User: My target is a bacterial DUF2442 domain-containing protein, possibly just one domain of it, and I have a 94-residue minibinder against it.

Target sequence: MIVPKIKTAVVADQNTLVITFDNGEVKQYNISRLLTNEVFSPLKNQAFFKNVKVEPGGYAVYWNDMIDISEYELWKNGISDNSLNA

Starting binder: MKLQDLSLEELEKILKLLQEKKKEYEKQGRFGGVDIAISIIERIIEIKKVKSKEEKEKYKKDLEDLVKYAKEKVKTNPENYGGGVLKKILEYVQ

Structure prediction before any mutation:
């Protein structure tokens, strides 16, 4: 099954992204397990983390050329939760 | 030989191997390249499965765009994308 492309991304709290996909689904993704990887350690800075952007084409969210998270990762390991729809 | 010339059975085996490698990389805190490799294989599989000519052409365009994106990622972020699985997959997608 082809993973849907990212439409929007926002930060919900200290370590949580809220991602909307082009199929209408919404998922939360917690970045805490990534923060042990040196590549992602700059995301500990909240101002930097909040400046998340969606790559053209919806293939990833990114913060710079070195720090991104793929649509596949966000979809596969993101959590669908009815509280997001409340 | 191109990935597009493989049978659905062969492609599904490659997909399964990549998905197992993804699980392994998750334990090591590694991301990026294997995800794109999986996404490429999934699109090739879908192109072979769809019956509609319109859907097939849409997925072919989507595959072309994804491959272009992947090549750019390998070039701009070789430390995270330039090794291993993704580079190998890109050699066989044409």
């Amino acid at each position: 099954m082809i993973v849907p492309k990212i439409k929007t991304a926002v930060v919900a709290d200290q370590n949580t992204l809220v991602i909307t996909f082009d199929n209408g689904e919404v998922k939360q993704y917690n970045i805490s397990r990534l923060l042990t990887n040196e590549v992602f350690s700059p995301l500990k800075n909240q101002a930097f983390f909040k400046n998340v952007k969606v790559e053209p084409g919806g293939y990833a969210v990114y913060w710079n050329d070195m720090i991104d998270i793929s649509e596949y990762e966000l979809w596969k390991n993101g959590i669908s939760d009815n509280s997001l729809n409340a | 030989m191109k990935l597009q010339d493989l049978s659905l059975e062969e492609l599904e085996k490659i997909l399964k191997l990549l998905q197992e490698k993804k699980k392994e990389y998750e334990k090591q805190g590694r991301f990026g390249g294997v995800d794109i490799a999986i996404s490429i294989i999934e699109r090739i599989i879908e192109i072979k499965k769809v019956k509609s000519k319109e859907e097939k052409e849409k997925y072919k365009k989507d595959l072309e765009d994804l491959v272009k994106y992947a090549k750019e990622k390998v070039k701009t972020n070789p430390e995270n994308y330039g090794g291993g699985v993704l580079k190998k997959i890109l050699e066989y997608v044409q």

What is the site like?

Model: It combines nonpolar and aromatic target residues, including Ile2, Leu34, Phe40, Tyr59 and Tyr72, with polar ones such as Glu55, Asp68, Ser70 and Glu73. Every structure and binding outcome here is a computed prediction, not an experimental measurement. Each candidate is built on and compared with the template, the best design so far.

User: What does D62E/Y69K in helix 3 do?

Model: It ties with the template in silico and is not kept. Binder Glu62 preserves the salt bridge to target Lys5. Binder Lys69 trades tyrosine's hydrogen bond to target Glu55 for a salt bridge, but gives up contact with target Tyr59. Binder Lys73 loses its own bridge to that glutamate, so gains and losses may cancel.

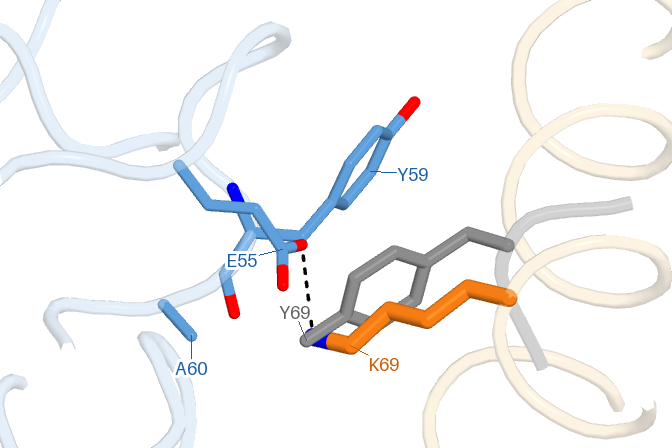
Y69K, with the old side chain gray, the new one orange, and target Glu55, Tyr59 and Ala60 blue. Only one of the repeated predictions is pictured each time, with dashes for its possible hydrogen bonds; the text follows the consensus of the predictions, so the two can differ.

User: And G29L, in the loop after helix 1?

Model: In silico it comes out level, so glycine stays. Leucine retains the backbone hydrogen bond to target Asn37 and adds packing against target Leu34 and Asn37. Possibly offsetting this, binder Tyr69 and Lys73 lose their polar links to target Glu55.

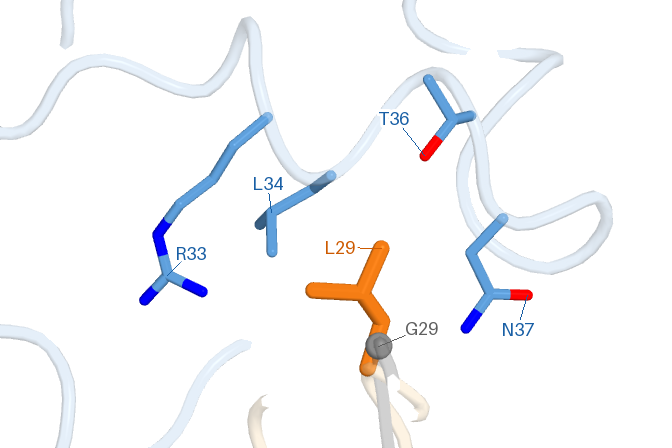
G29L beside target Arg33, Leu34, Thr36 and Asn37.

User: How about Q19L in helix 1?

Model: This candidate underperforms in silico. Either side chain only grazes target Tyr72, so local contacts do not explain the result. Farther away, binder Asp62 loses its salt bridge to target Lys5, and binder Asn77 its contact with target Met66.

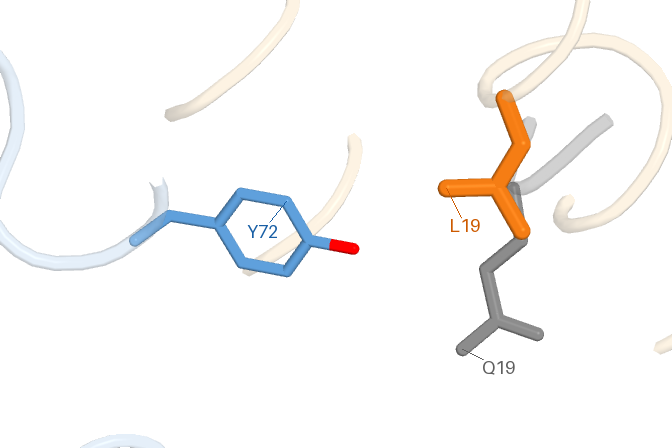
Q19L near target Tyr72.

User: How does Y69R in helix 3 fare?

Model: It performs on a par with the template in silico, so tyrosine stays. Arginine still lies against target Glu55 and Tyr59, and swaps the hydrogen bond to that glutamate for a salt bridge. Its long, positive side chain seems a fair substitute for the ring beside this acidic residue. Elsewhere, binder Asp62 gains a hydrogen bond to target Tyr59, while binder Arg43 loses its bridge to target Glu71.

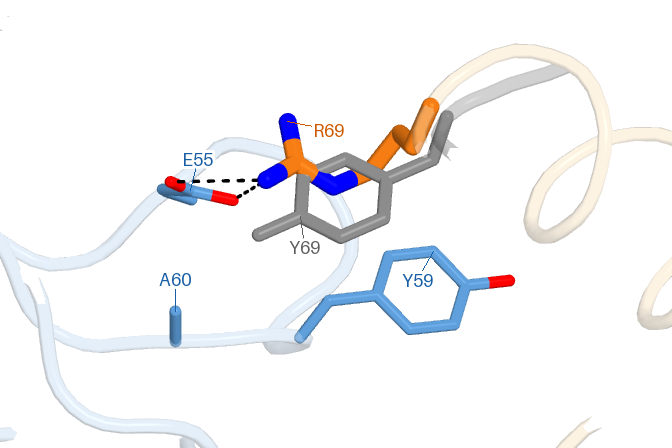
Y69R with target Glu55, Tyr59 and Ala60.

User: What happens with F31K, in the loop before helix 2?

Model: It underperforms the template in silico. Phenylalanine nestles among target Arg33, Leu34, Phe40 and Glu73; of these, lysine keeps only Phe40, while adding a salt bridge to target Asp68. The charge pair apparently cannot make up for the ring's broad packing.

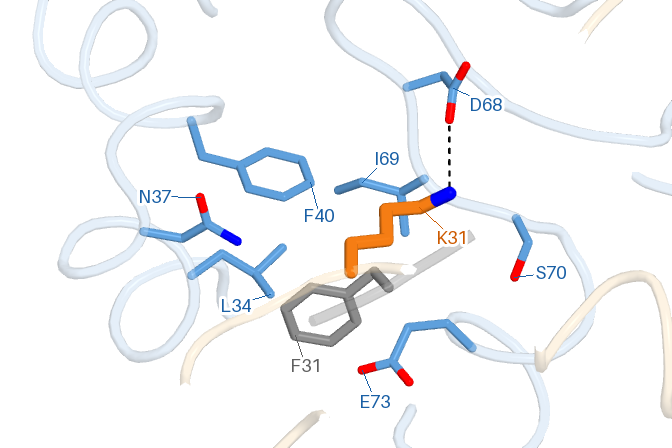
F31K among target Leu34, Phe40, Asp68 and Glu73.

User: What about E26H/R43M/D65M/N80L, spanning all three helices and a loop?

Model: The combination underperforms severely in silico, with no reliable placement on the target. In the template, binder Glu26 hydrogen-bonds to target Asn77, and binder Arg43 lies against target Ile2 and pairs with target Glu71. Binder Asp65 and Asn80 are peripheral. Losing polar links may matter, but no replacement is isolated.

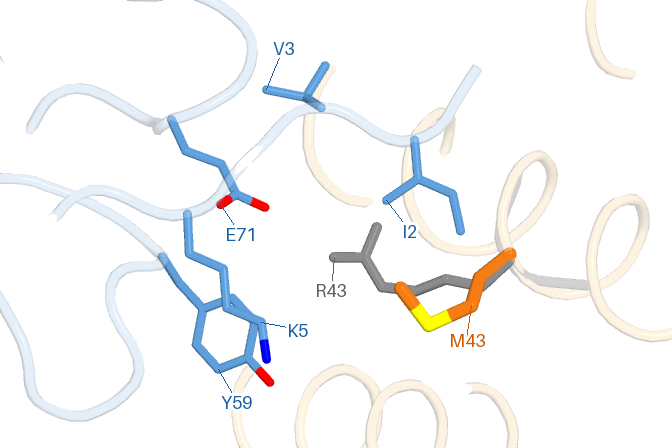
R43M laid onto the earlier pose, with target Ile2, Val3, Lys5, Tyr59 and Glu71.

User: And E26N/D35A/E46L/L66F, across the three helices?

Model: In silico it underperforms by a wide margin, and its new contacts are too uncertain to read. Besides changing binder Glu26, it removes the hydrogen bond from binder Asp35 to target Ser70. It also alters binder Glu46 and Leu66, which rest on target Ile2 and Tyr59 respectively.

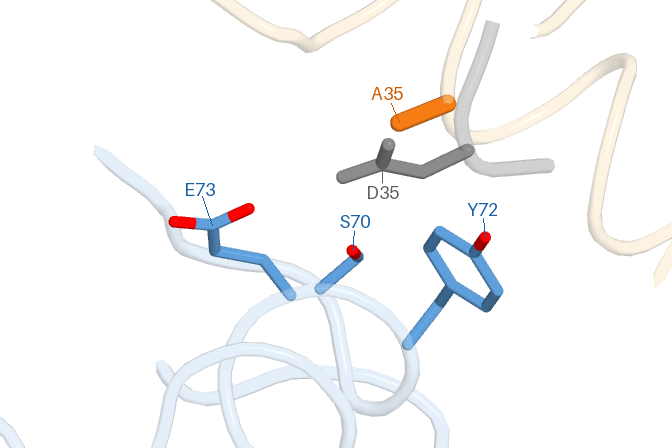
D35A beside target Ser70, Tyr72 and Glu73.

User: How does K22V/F31V/D62R/Y69M fare?

Model: It greatly underperforms in silico and finds no dependable pose. In helix 1, binder Lys22 gives up the charge that pairs with target Glu73. Binder Phe31 and Tyr69 lose their rings, and a positive residue replaces the acidic partner of target Lys5. Any of these could contribute.

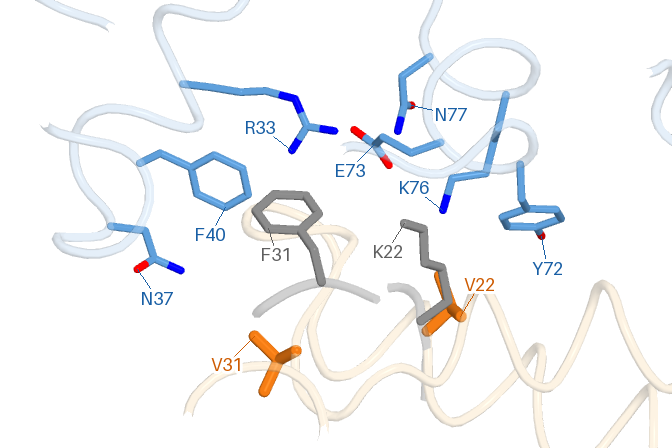
F31V and K22V with target Arg33, Phe40, Tyr72 and Glu73.

User: What about K22L/G29T/L66A/Y69W?

Model: It matches the template in silico and is set aside. Binder Leu22 loses the salt bridge to target Glu73, while binder Thr29 and Ala66 preserve their predecessors' contacts with target Asn37 and Tyr59. Binder Trp69 drops the hydrogen bond to target Glu55 but extends its packing to target Ala60, perhaps compensating.

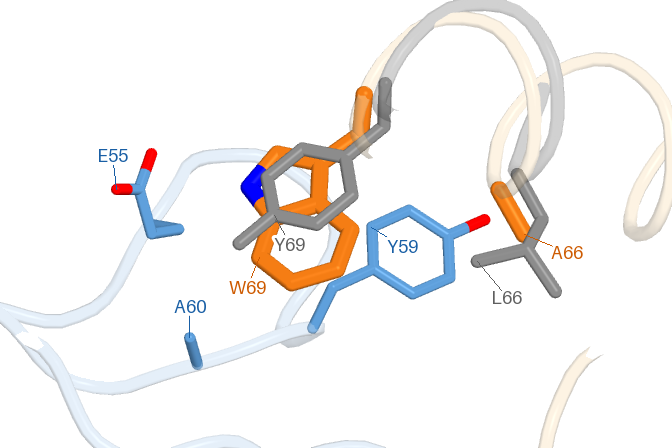
Y69W and L66A with target Glu55, Tyr59 and Ala60.

User: And E12K/E26I/S39D/N80D?

Model: This one underperforms heavily in silico, leaving the pose unresolved. Binder Glu12 has no stable target contact, and binder Ser39 and Asn80 only marginal ones. Isoleucine cannot reproduce binder Glu26's side-chain hydrogen bond, and binder Asp39 would bring negative charge near target Glu71. Both are plausible causes, neither established.

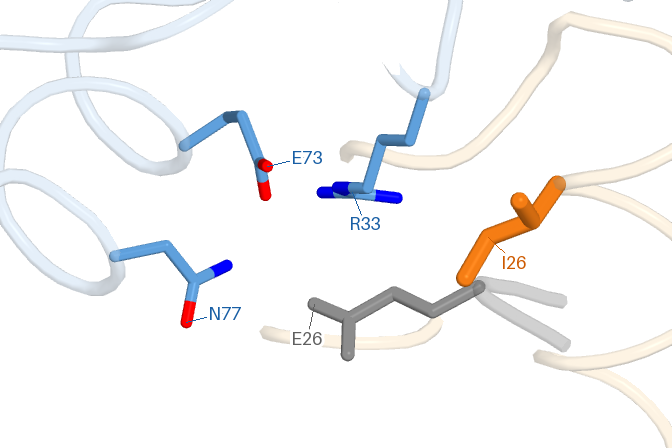
E26I near target Arg33, Glu73 and Asn77.

User: What does K22R/P78E do, in helix 1 and the loop after helix 3?

Model: It outperforms in silico and becomes the template. Like lysine, binder Arg22 leans on target Tyr72 and pairs with target Glu73, although it also approaches the positive target Arg33. Binder position 78 makes no lasting target contact before or after. The contacts leave the gain unexplained.

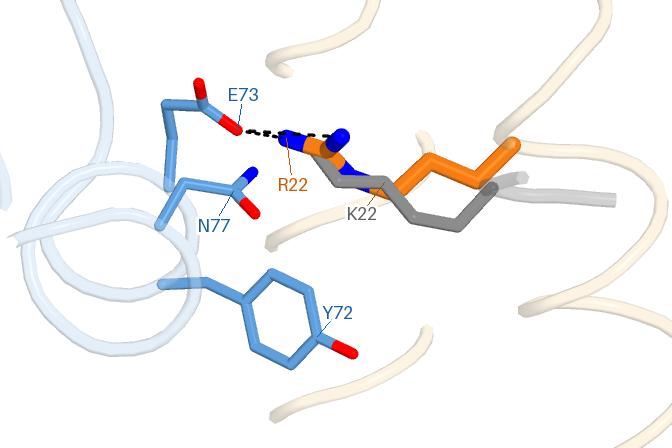
K22R beside target Tyr72, Glu73 and Asn77.

User: How about R22K/E26N/D35N/V50I?

Model: Against the new template it underperforms sharply in silico, without a trustworthy pose. Binder position 22 reverts to lysine, and loop position 50 has no regular target partner. Suspicion therefore falls on neutralizing binder Glu26, now paired with target Arg33, and binder Asp35, the partner of target Ser70.

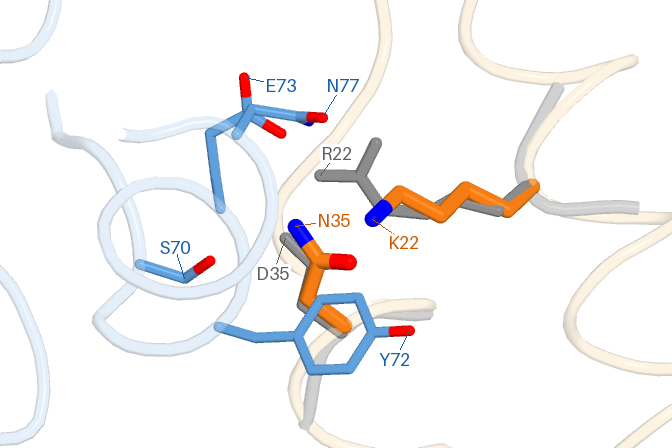
D35N and R22K laid onto the earlier pose, with target Ser70, Tyr72, Glu73 and Asn77.

User: And S39V in helix 2?

Model: Valine outperforms serine in silico and is carried forward. Serine merely brushes target Glu71, whereas valine settles against target Tyr72. A small nonpolar side chain probably suits that ring better. Binder Asn80 also gains a hydrogen bond to the backbone of target Asp65.

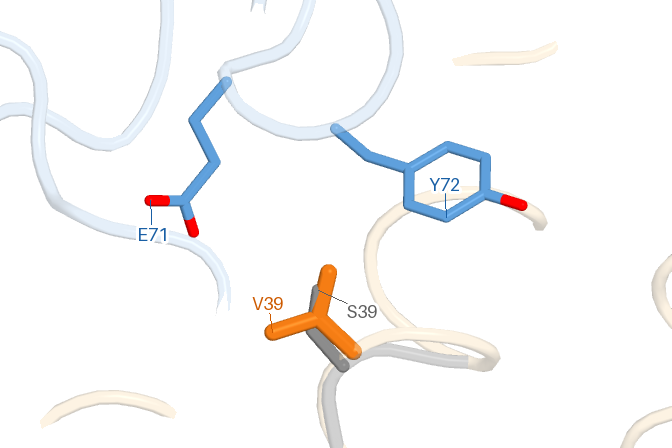
S39V beside target Glu71 and Tyr72.

User: What happens with the loop replacement G29H?

Model: The candidate underperforms in silico. Glycine only skims the target in this template, while histidine adds packing and a backbone hydrogen bond to target Asn37. However, binder Phe31 leaves target Phe40, and binder Tyr69 and Asn80 lose hydrogen bonds. Since leucine is tolerated in the earlier template, size alone seems an unlikely explanation.

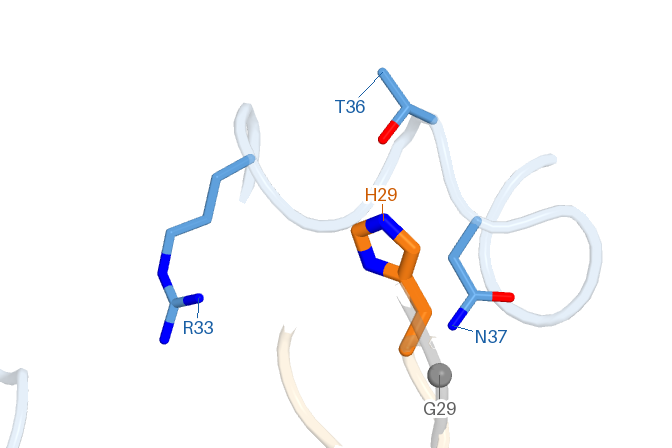
G29H with target Arg33, Thr36 and Asn37, the old binder laid onto the new pose.

User: What about D35N alone, in helix 2?

Model: It underperforms drastically in silico, and no credible pose emerges. Aspartate hydrogen-bonds to target Ser70 and fits against target Ser70 and Tyr72. Asparagine is nearly the same size, which suggests that the carboxylate itself matters. That could also account for the earlier candidates that replace it.

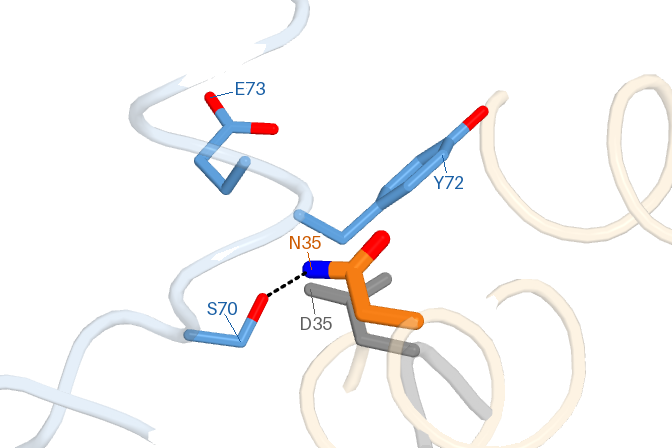
D35N with target Ser70, Tyr72 and Glu73.

User: How does R22S/R30P/F31Y/V39I fare?

Model: In silico it underperforms substantially, and the binder shifts. Binder Pro30, replacing a peripheral arginine, takes over target Leu34 and Phe40, leaving binder Tyr31 disengaged. Binder Ser22 exchanges the bridge to target Glu73 for a hydrogen bond to target Lys76, and binder Ile39 meets target Glu71 instead of Tyr72. The rearrangement cannot be pinned on one replacement.

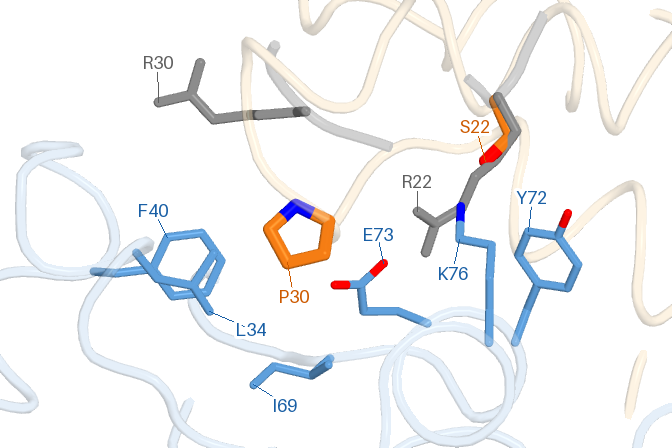
R30P and R22S with target Leu34, Phe40, Glu73 and Lys76, the old binder laid onto the new pose.

User: And Q28K/R43Y/V67I/A70G?

Model: This set outperforms in silico, so all four enter the template. Binder Tyr43 in helix 2 rests on target Ile2, as arginine does. Binder loop position 28 still just grazes target Asn37, and binder positions 67 and 70 in helix 3 have no consistent target contact. The contacts do not reveal which replacement helps.

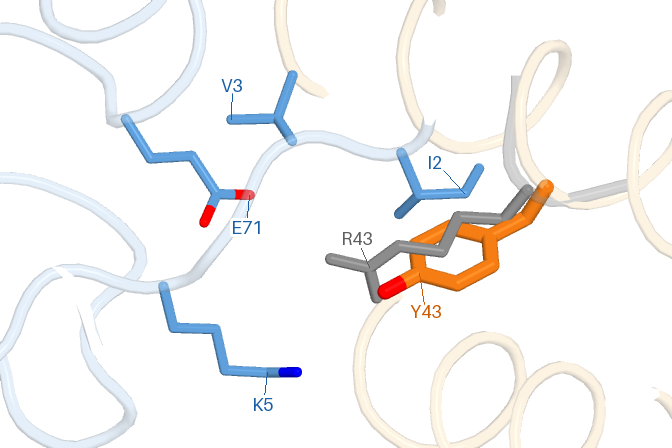
R43Y near target Ile2, Val3, Lys5 and Glu71.

User: What does D35F/Y43W in helix 2 do?

Model: It underperforms by a large margin in silico and cannot be placed reliably. A bulky ring replaces the carboxylate facing target Ser70, and a larger ring replaces the tyrosine on target Ile2. Given D35N, losing aspartate may suffice, so tryptophan's effect remains unknown.

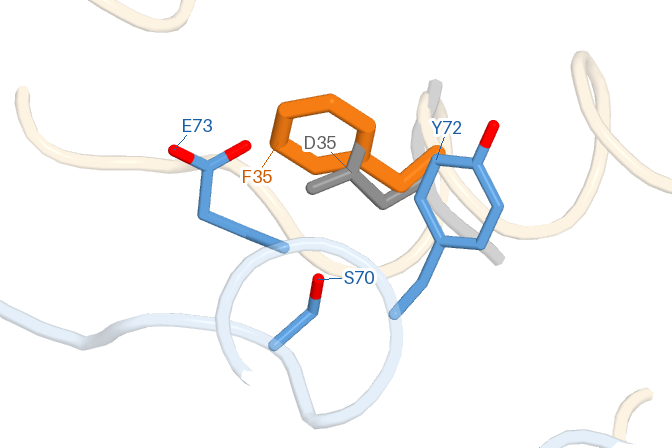
D35F beside target Ser70, Tyr72 and Glu73.

User: How about E26Y/D35I?

Model: The pair strongly underperforms in silico, with no settled pose. Tyrosine cannot form binder Glu26's salt bridge to target Arg33, nor isoleucine binder Asp35's hydrogen bond to target Ser70. This again fits a need for the aspartate.

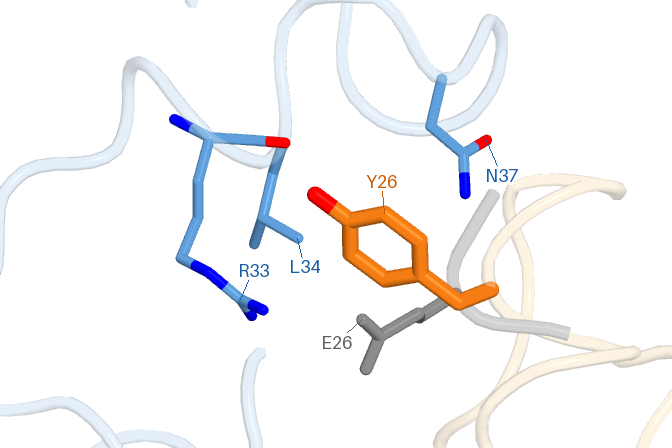
E26Y laid onto the earlier pose, with target Arg33, Leu34 and Asn37.

User: Which design is best overall?

Model: The template carrying K22R/Q28K/S39V/R43Y/V67I/A70G/P78E. It far outperforms the start in silico, and its interface is predicted with confidence.

Final binder: MKLQDLSLEELEKILKLLQEKRKEYEKKGRFGGVDIAIVIIEYIIEIKKVKSKEEKEKYKKDLEDLIKYGKEKVKTNEENYGGGVLKKILEYVQ

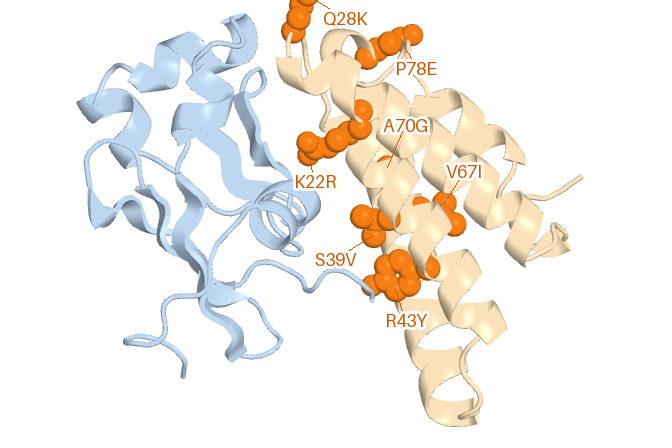
The whole final complex, target pale blue and binder pale orange, with side chains that differ from the start as orange spheres.

User: What does this target want from a binder?

Model: The predictions most clearly favor binder Asp35 facing target Ser70, and binder Phe31 on target Leu34 and Phe40. Around target Tyr72 they favor nonpolar packing, with binder Val39 joining Ile38 and Arg22, which also pairs with target Glu73. Binder Glu26, opposite target Arg33, looks worth keeping: every candidate replacing it falls far behind, though none changes it alone.

The favored design also covers target Ile2 with binder Tyr43, Glu46 and Tyr59, pairs binder Asp62 with target Lys5, and links binder Tyr81 to target Asp68. Binder position 69, facing target Glu55, appears flexible: arginine matches tyrosine, and lysine and tryptophan occur in candidates that tie.

The predictions argue against even a conservative amide at binder position 35, and against lysine at 31, histidine at 29 and leucine at 19. Be wary of an added contact that costs established ones elsewhere.